Q: The target is a phasin family protein from the Rhizobium/Agrobacterium group, or possibly one domain of it: MDWNNILTKQADTARRAVQSVPRILSHPALSFDQCTRLLTEITSTRFKLDMIQARIVAEGAPLSFTTVAAQLGQIWAELSNATAQRLKAFDEPIAA

The starting binder is a nanobody: EVQLVESGGGQVETGGSLRLSCQASGSALSEYIVAWFRQRPGKEREFVATISGSGRYTTYGSSVKGRFTISRDNAKSTVYLQMNSLKPEDTAVYYCYAIRGGPNSWGQGTQVTVSS

Structure prediction before any mutation:
């Protein structure tokens, strides 16, 4: 019951991020500082999901909850990769 | 995959300085944006600093800006965190993180203890 509520809140957060992160990353005025701030938020969320998954196992809760947590983690991994690729673009020279 | 090892932690008095190192093996660190995070007792991991692959771009968390400096030596596959004017609230385990979205991008952490 408690895990169902926790994971529902995490799914809502992920759903909003799937919509907003690509839009932020495409903004033409995005700075390195802004992109770094986005990535730190994504990284913090991934860490939180890792701790949720470990706690589900430690408490002996149904392992179906770990499947849901892993699915959410995959979404954040994809957002992290997209954000990291955008960050790497700041170092790339721009063709004249 | 990249493997990261932090070092340089220890005990220091308030106002003191430490330099942390993050050394990579397995992959060239120049391919990665690198960040430092820290975890204070009883708190969630928080952002400290980041540096781009070339070293041209850096960003700092507000609580450390002006006191900490992130840098890199890509020839040595090493990123540094120079920590000056240390305060008791800087006491934490410090982690380096190679930003690429992979699961094994964290180091093991190094303890920094700032005594009053």
């Amino acid at each position: 019951m408690d895990w169902n509520n926790i994971l529902t809140k995490q799914a809502d957060t992920a759903r909003r991020a799937v919509q907003s992160v690509p839009r932020i990353l495409s903004h033409p005025a995005l700075s390195f500082d802004q992109c770094t701030r986005l990535l730190t938020e994504i990284t913090s969320t991934r860490f939180k999901l890792d701790m949720i998954q470990a706690r589900i196992v430690a408490e002996g809760a149904p392992l179906s909850f770990t499947t849901v947590a892993a699915q959410l983690g995959q979404i954040w991994a994809e957002l992290s990769n997209a954000t990291a690729q955008r960050l790497k673009a700041f170092d790339e020279p721009i063709a004249a | 995959e990249v493997q990261l090892v932090e070092s340089g932690g220890g005990q220091v008095e308030t106002g003191g300085s430490l330099r942390l190192s993050c050394q990579a093996s397995g992959s060239a660190l120049s391919e990665y944006i690198v960040a430092w995070f820290r975890q204070r007792p009883g708190k969630e991991r928080e952002f400290v600093a980041t540096i781009s692959g070339s070293g041209r771009y850096t960003t700092y968390g507000s609580s450390v800006k002006g006191r900490f400096t992130i840098s890199r030596d890509n020839a040595k596959s090493t990123v540094y965190l120079q920590m000056n004017s240390l305060k008791p609230e800087d006491t934490a385990v410090y982690y380096c993180y190679a930003i690429r979205g992979g699961p094994n991008s964290w180091g093991q952490g190094t303890q920094v203890t700032v005594s009053s």

Where do they meet?

A: On a mostly helical surface of the target. Numbering sequentially along each chain, without an antibody scheme, the nanobody's CDR2 gathers around the target's Phe32, Phe90 and Asp91. CDR1 reaches the target's Leu87 and Lys88, CDR3 its Leu39, Arg46 and Ala84, and the framework covers its Thr36, Thr40, Thr43 and Phe47. All structures and shifts in binding here are computed, and none is confirmed by measurement. Each design is compared with the reference, the best design up to that point.

Q: Does Gly102Thr, in CDR3, improve binding?

A: Yes, predicted binding improves. Glycine only grazes the target's Arg46, while threonine lightly touches its Ala77 and Asn81. Such faint contacts explain little, though a branched side chain may steady the loop. This design becomes the reference.

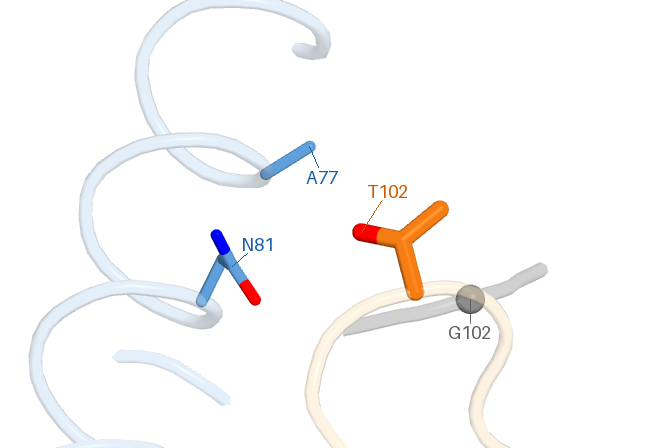
Gly102Thr near the target's Ala77 and Asn81, with the old side chain gray, the new one orange and target residues blue. Only one of the repeated predictions is pictured each time, with dashes for its possible hydrogen bonds; the text counts only contacts that most of the models share.

Q: After Gly53Leu in CDR2 and Pro103Ala in CDR3, does the nanobody bind more or less avidly?

A: Much more avidly, the predictions suggest. Leu53 keeps glycine's backbone hydrogen bond to the target's Asp91 and adds packing against Lys88, whose long hydrocarbon stem suits a leucine. Neither residue at 103 makes steady contact, but neighboring Thr102 now rests on the target's Ala77 and forms a backbone hydrogen bond to Arg46. The binder's Ile33 also trades the target's Lys88 for Ala84. The credit cannot be divided between the changes, and both are carried forward.

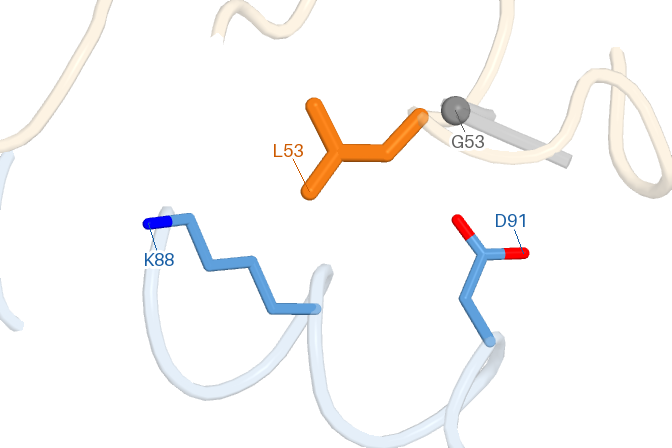
Gly53Leu with the target's Lys88 and Asp91.

Q: Would Leu53Pro with Tyr57Glu, both in CDR2, bind better or worse than the reference?

A: Far worse, by prediction. Proline, which has no backbone NH to donate, loses both the hydrogen bond to the target's Asp91 and the packing on Lys88. Glu57 still lies against the target's Phe32 and Phe90, but brings a negative charge to an aromatic patch. Either change could be responsible, and neither is kept.

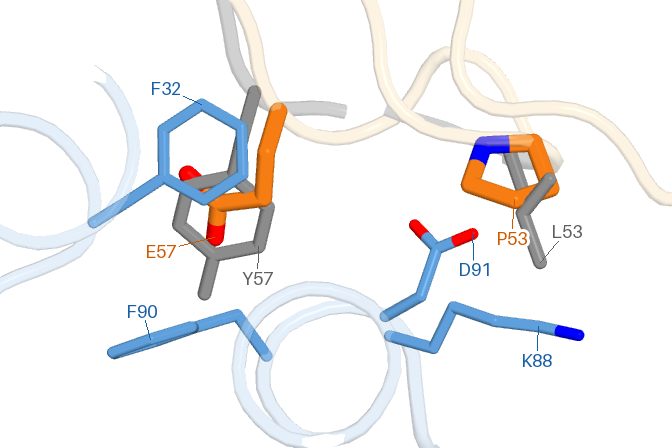
Leu53Pro and Tyr57Glu with the target's Phe32, Lys88, Phe90 and Asp91.

Q: Is binding improved by Glu31Gln, in CDR1?

A: No, computed binding is on a par. Neither side chain has a steady contact with the target, so removing the charge seems to matter little. Glu31 stays.

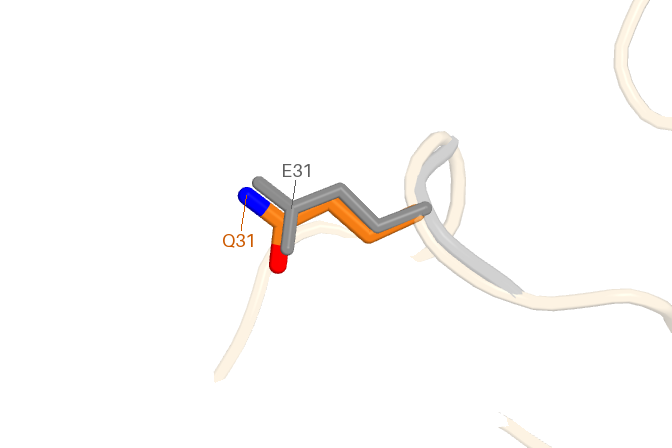
Glu31Gln, with no target residue close enough to be drawn.

Q: With Ser52Arg in CDR2, is binding tighter or looser?

A: It is expected to be much looser. Serine sits against the target's Phe32 and hydrogen-bonds to Asp91. Arginine could in principle pair with that aspartate, but this design has no reliable modelled pose. The space probably suits only a small side chain, and Ser52 remains.

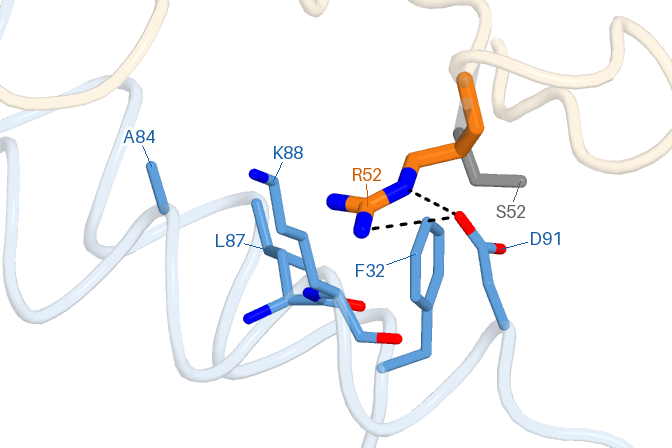
Ser52Arg with the target's Phe32, Leu87, Lys88 and Asp91.

Q: Would Ser52Arg together with Gly101Tyr, in CDR3, do better or worse?

A: Far worse than the reference in the predictions. Again the complex cannot be modelled with confidence. Gly101 only brushes the target's Ser80 and Asn81, and where tyrosine would sit is uncertain. Since Ser52Arg alone already causes a large loss, this says little about the tyrosine, except that it brings no rescue. Both changes are dropped.

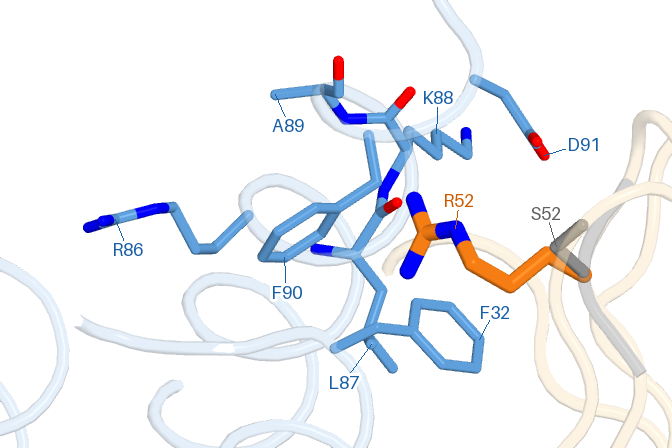
Ser52Arg, with the variant laid onto the earlier design's pose, near the target's Phe32, Leu87, Phe90 and Asp91.

Q: Does Asn104Asp, in CDR3, strengthen binding?

A: No, predicted binding is about level. Asparagine just reaches the target's Arg46, and aspartate forms a salt bridge with it. The attraction may be offset by the cost of pulling water away from both charges. Asn104 is retained.

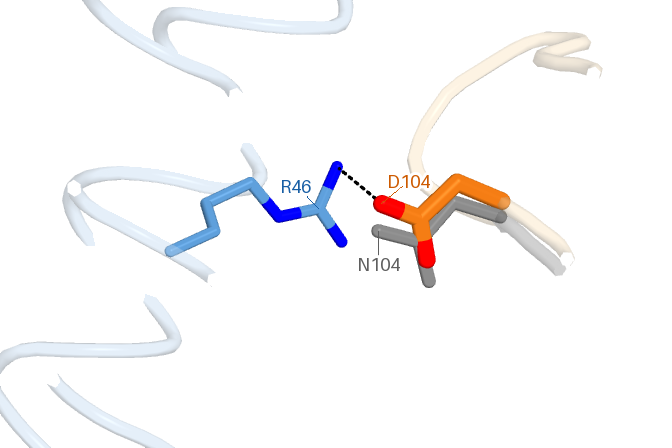
Asn104Asp with the target's Arg46.

Q: After Tyr57Asp, is the target bound more or less avidly?

A: Much less avidly, as modelled. Tyrosine lies against both of the target's phenylalanines here, Phe32 and Phe90. Aspartate keeps only Phe32 and puts its negative charge close to the target's Asp91. Lost packing and repulsion probably add up, and the reference keeps Tyr57.

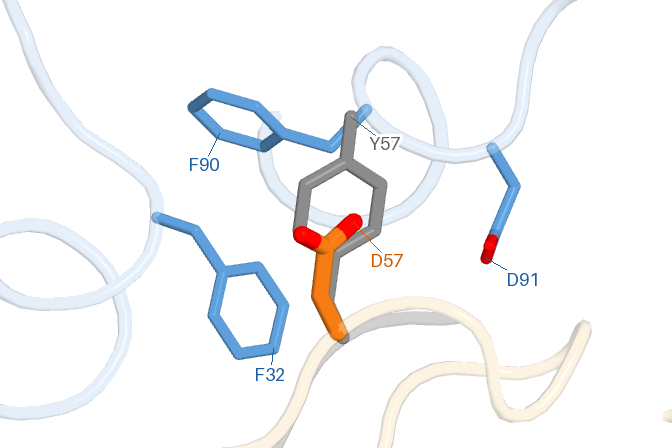
Tyr57Asp with the target's Phe32, Phe90 and Asp91.

Q: Would Gly101Leu come out ahead of the reference or behind it?

A: Far behind in predicted binding. Leucine merely skims the target's Asn81 and Gln85, much as glycine skims Ser80 and Asn81. Meanwhile the binder's Thr102 loses its backbone hydrogen bond to Arg46 and its packing on Ala77 and Asn81. The loop may need glycine's small size or backbone freedom to seat that neighbor, so Gly101 stays.

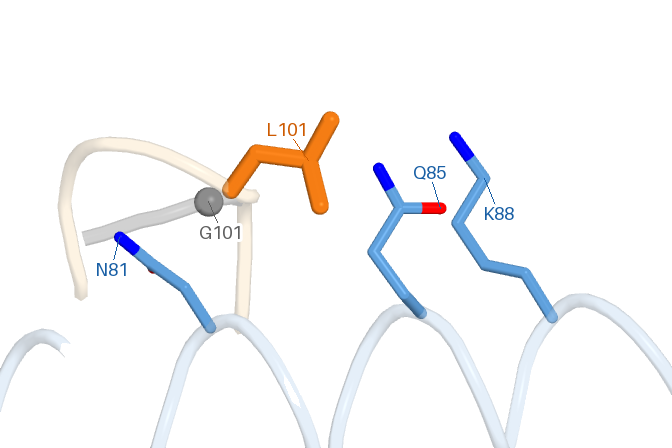
Gly101Leu with the target's Asn81, Gln85 and Lys88.

Q: Does binding improve with Arg56Gly, in CDR2?

A: No, it is predicted to decline. In the reference, arginine only lightly touches the target's Phe90 and Asp91, and glycine keeps a faint contact with Asp91. The binder's Ile99 even gains packing on the target's Ser80, so the contacts hardly explain the loss. A positive charge near Asp91 may help, or glycine may loosen the loop. Arg56 is kept.

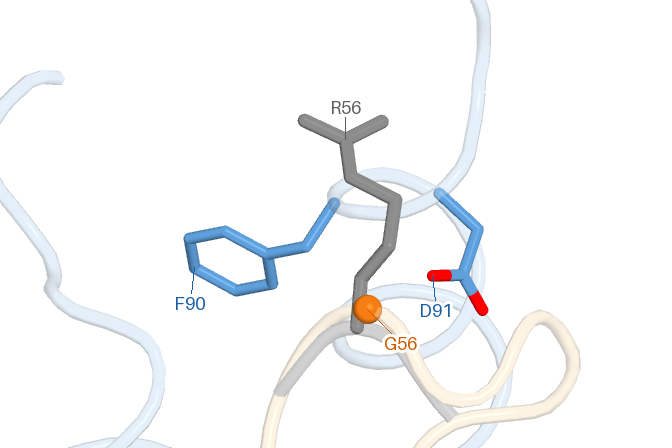
Arg56Gly with the target's Phe90 and Asp91.

Q: After Tyr57Gly, is the hold on the target stronger or weaker?

A: Weaker, by computation. The ring's packing on the target's Phe32 and Phe90 gives way to glancing contacts with Phe32 and Asp91. The loss is smaller than with aspartate, which suggests that removing the ring is costly and adding a negative charge costs more. The reference is unchanged.

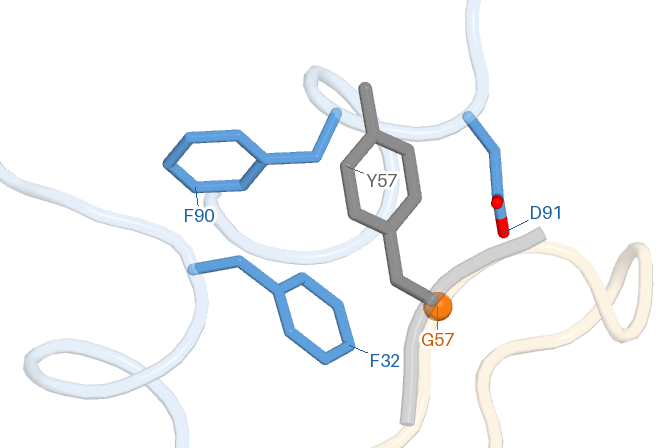
Tyr57Gly with the target's Phe32, Phe90 and Asp91.

Q: Would Tyr97His, at the base of CDR3, bind better or worse?

A: Better than the reference, according to the predictions. Both rings rest on the target's Thr43, so the contacts do not account for the gain. The smaller histidine may simply fit this polar surface more comfortably. This design is the new reference.

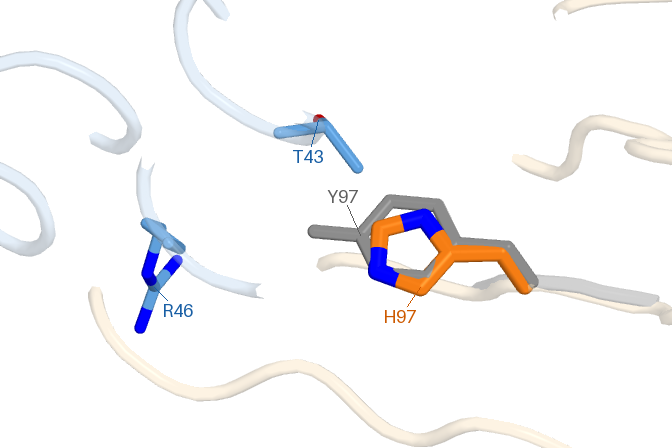
Tyr97His with the target's Thr43 and Arg46.

Q: Does Asn104Gln improve on it?

A: No, expected binding is much the same. Asparagine now lies against the target's Arg46, and the longer glutamine does likewise. As with aspartate, a similar polar side chain seems to be tolerated without benefit. Asn104 remains.

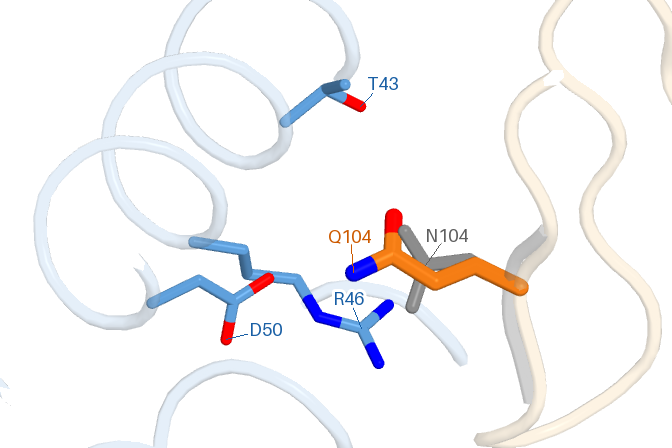
Asn104Gln with the target's Thr43, Arg46 and Asp50.

Q: With Glu31Gln on this reference, is binding more or less avid?

A: Apparently neither, as predicted binding looks unchanged. Glutamate has no steady contact, while glutamine just brushes the target's Lys88. The binder's Arg56 loses a hydrogen bond to the backbone of Asp91, with no evident net cost. The change is not adopted.

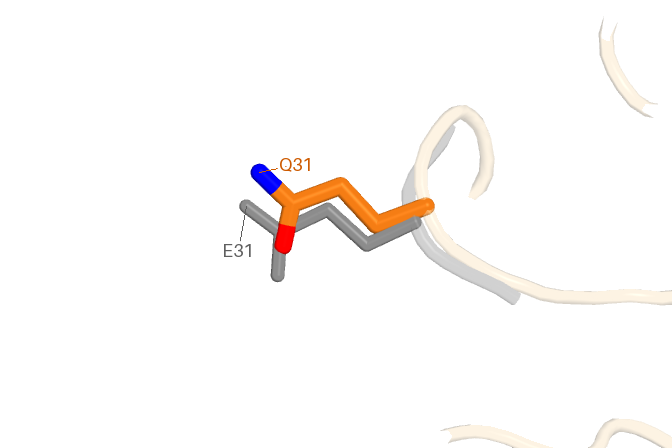
Glu31Gln, with no target residue near enough to show.

Q: Would Ile33Ser, in CDR1, fare better or worse than the reference?

A: Worse, in the modelling. Isoleucine nestles against the target's Leu39, Ala84 and Leu87, whereas serine makes no steady contact. A short polar side chain presumably leaves this hydrophobic patch uncovered. Ile33 is retained.

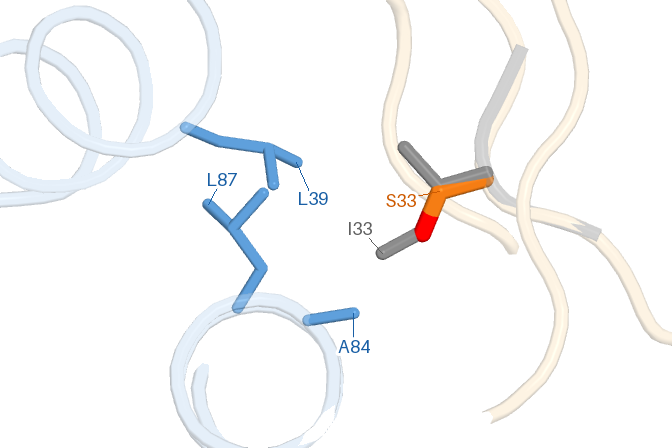
Ile33Ser with the target's Leu39, Ala84 and Leu87.

Q: Is binding improved by Gly101Ile?

A: No, predicted binding falls sharply. Glycine only grazes the target's Asn81, yet with isoleucine no trustworthy pose emerges. As with leucine, bulk here probably disturbs how CDR3 lies on the target. Gly101 stays.

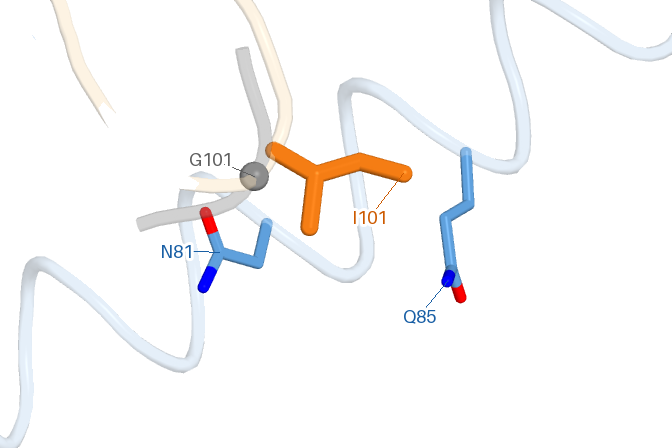
Gly101Ile with the target's Asn81 and Gln85.

Q: Which design is best overall?

A: The one carrying Gly53Leu, Tyr97His, Gly102Thr and Pro103Ala. It is predicted to bind far better than the starting nanobody, and its interface is modelled with confidence. Its sequence is: EVQLVESGGGQVETGGSLRLSCQASGSALSEYIVAWFRQRPGKEREFVATISLSGRYTTYGSSVKGRFTISRDNAKSTVYLQMNSLKPEDTAVYYCHAIRGTANSWGQGTQVTVSS

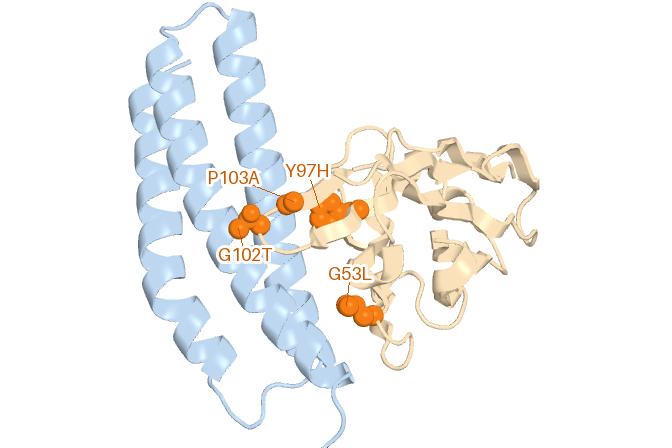
The whole final complex, with the target pale blue, the binder pale orange and the side chains that differ from the start as orange spheres.

Q: What does this target want from a binder?

A: In CDR2, the predictions favor a ring of hydrogen bonds to the target's Asp91, supplied by Ser52, Leu53, Ser54 and Arg56. They prefer small serine to arginine at 52, arginine to glycine at 56, and an aromatic side chain at 57 to cover the target's Phe32 and Phe90. Leu53 adds packing on the target's Lys88, though its benefit is seen only together with Ala103.

In CDR1, they favor a hydrophobic residue at 33 against the target's Leu39, Ala84 and Leu87. In CDR3, they favor histidine at 97 on the target's Thr43, glycine at 101, and threonine at 102, which contacts the target's Arg46, Ala77 and Asn81.

The binder's Phe37, Arg45, Phe47, Thr50, Thr59, Ile99 and Trp106 complete the interface, but no design varies them, so their preferences are unknown. Positions 31 and 104 tolerate similar polar residues without gain, even when a salt bridge forms. The predictions argue against bulk at 52 or 101, a negative charge or glycine at 57, and a small polar side chain at 33.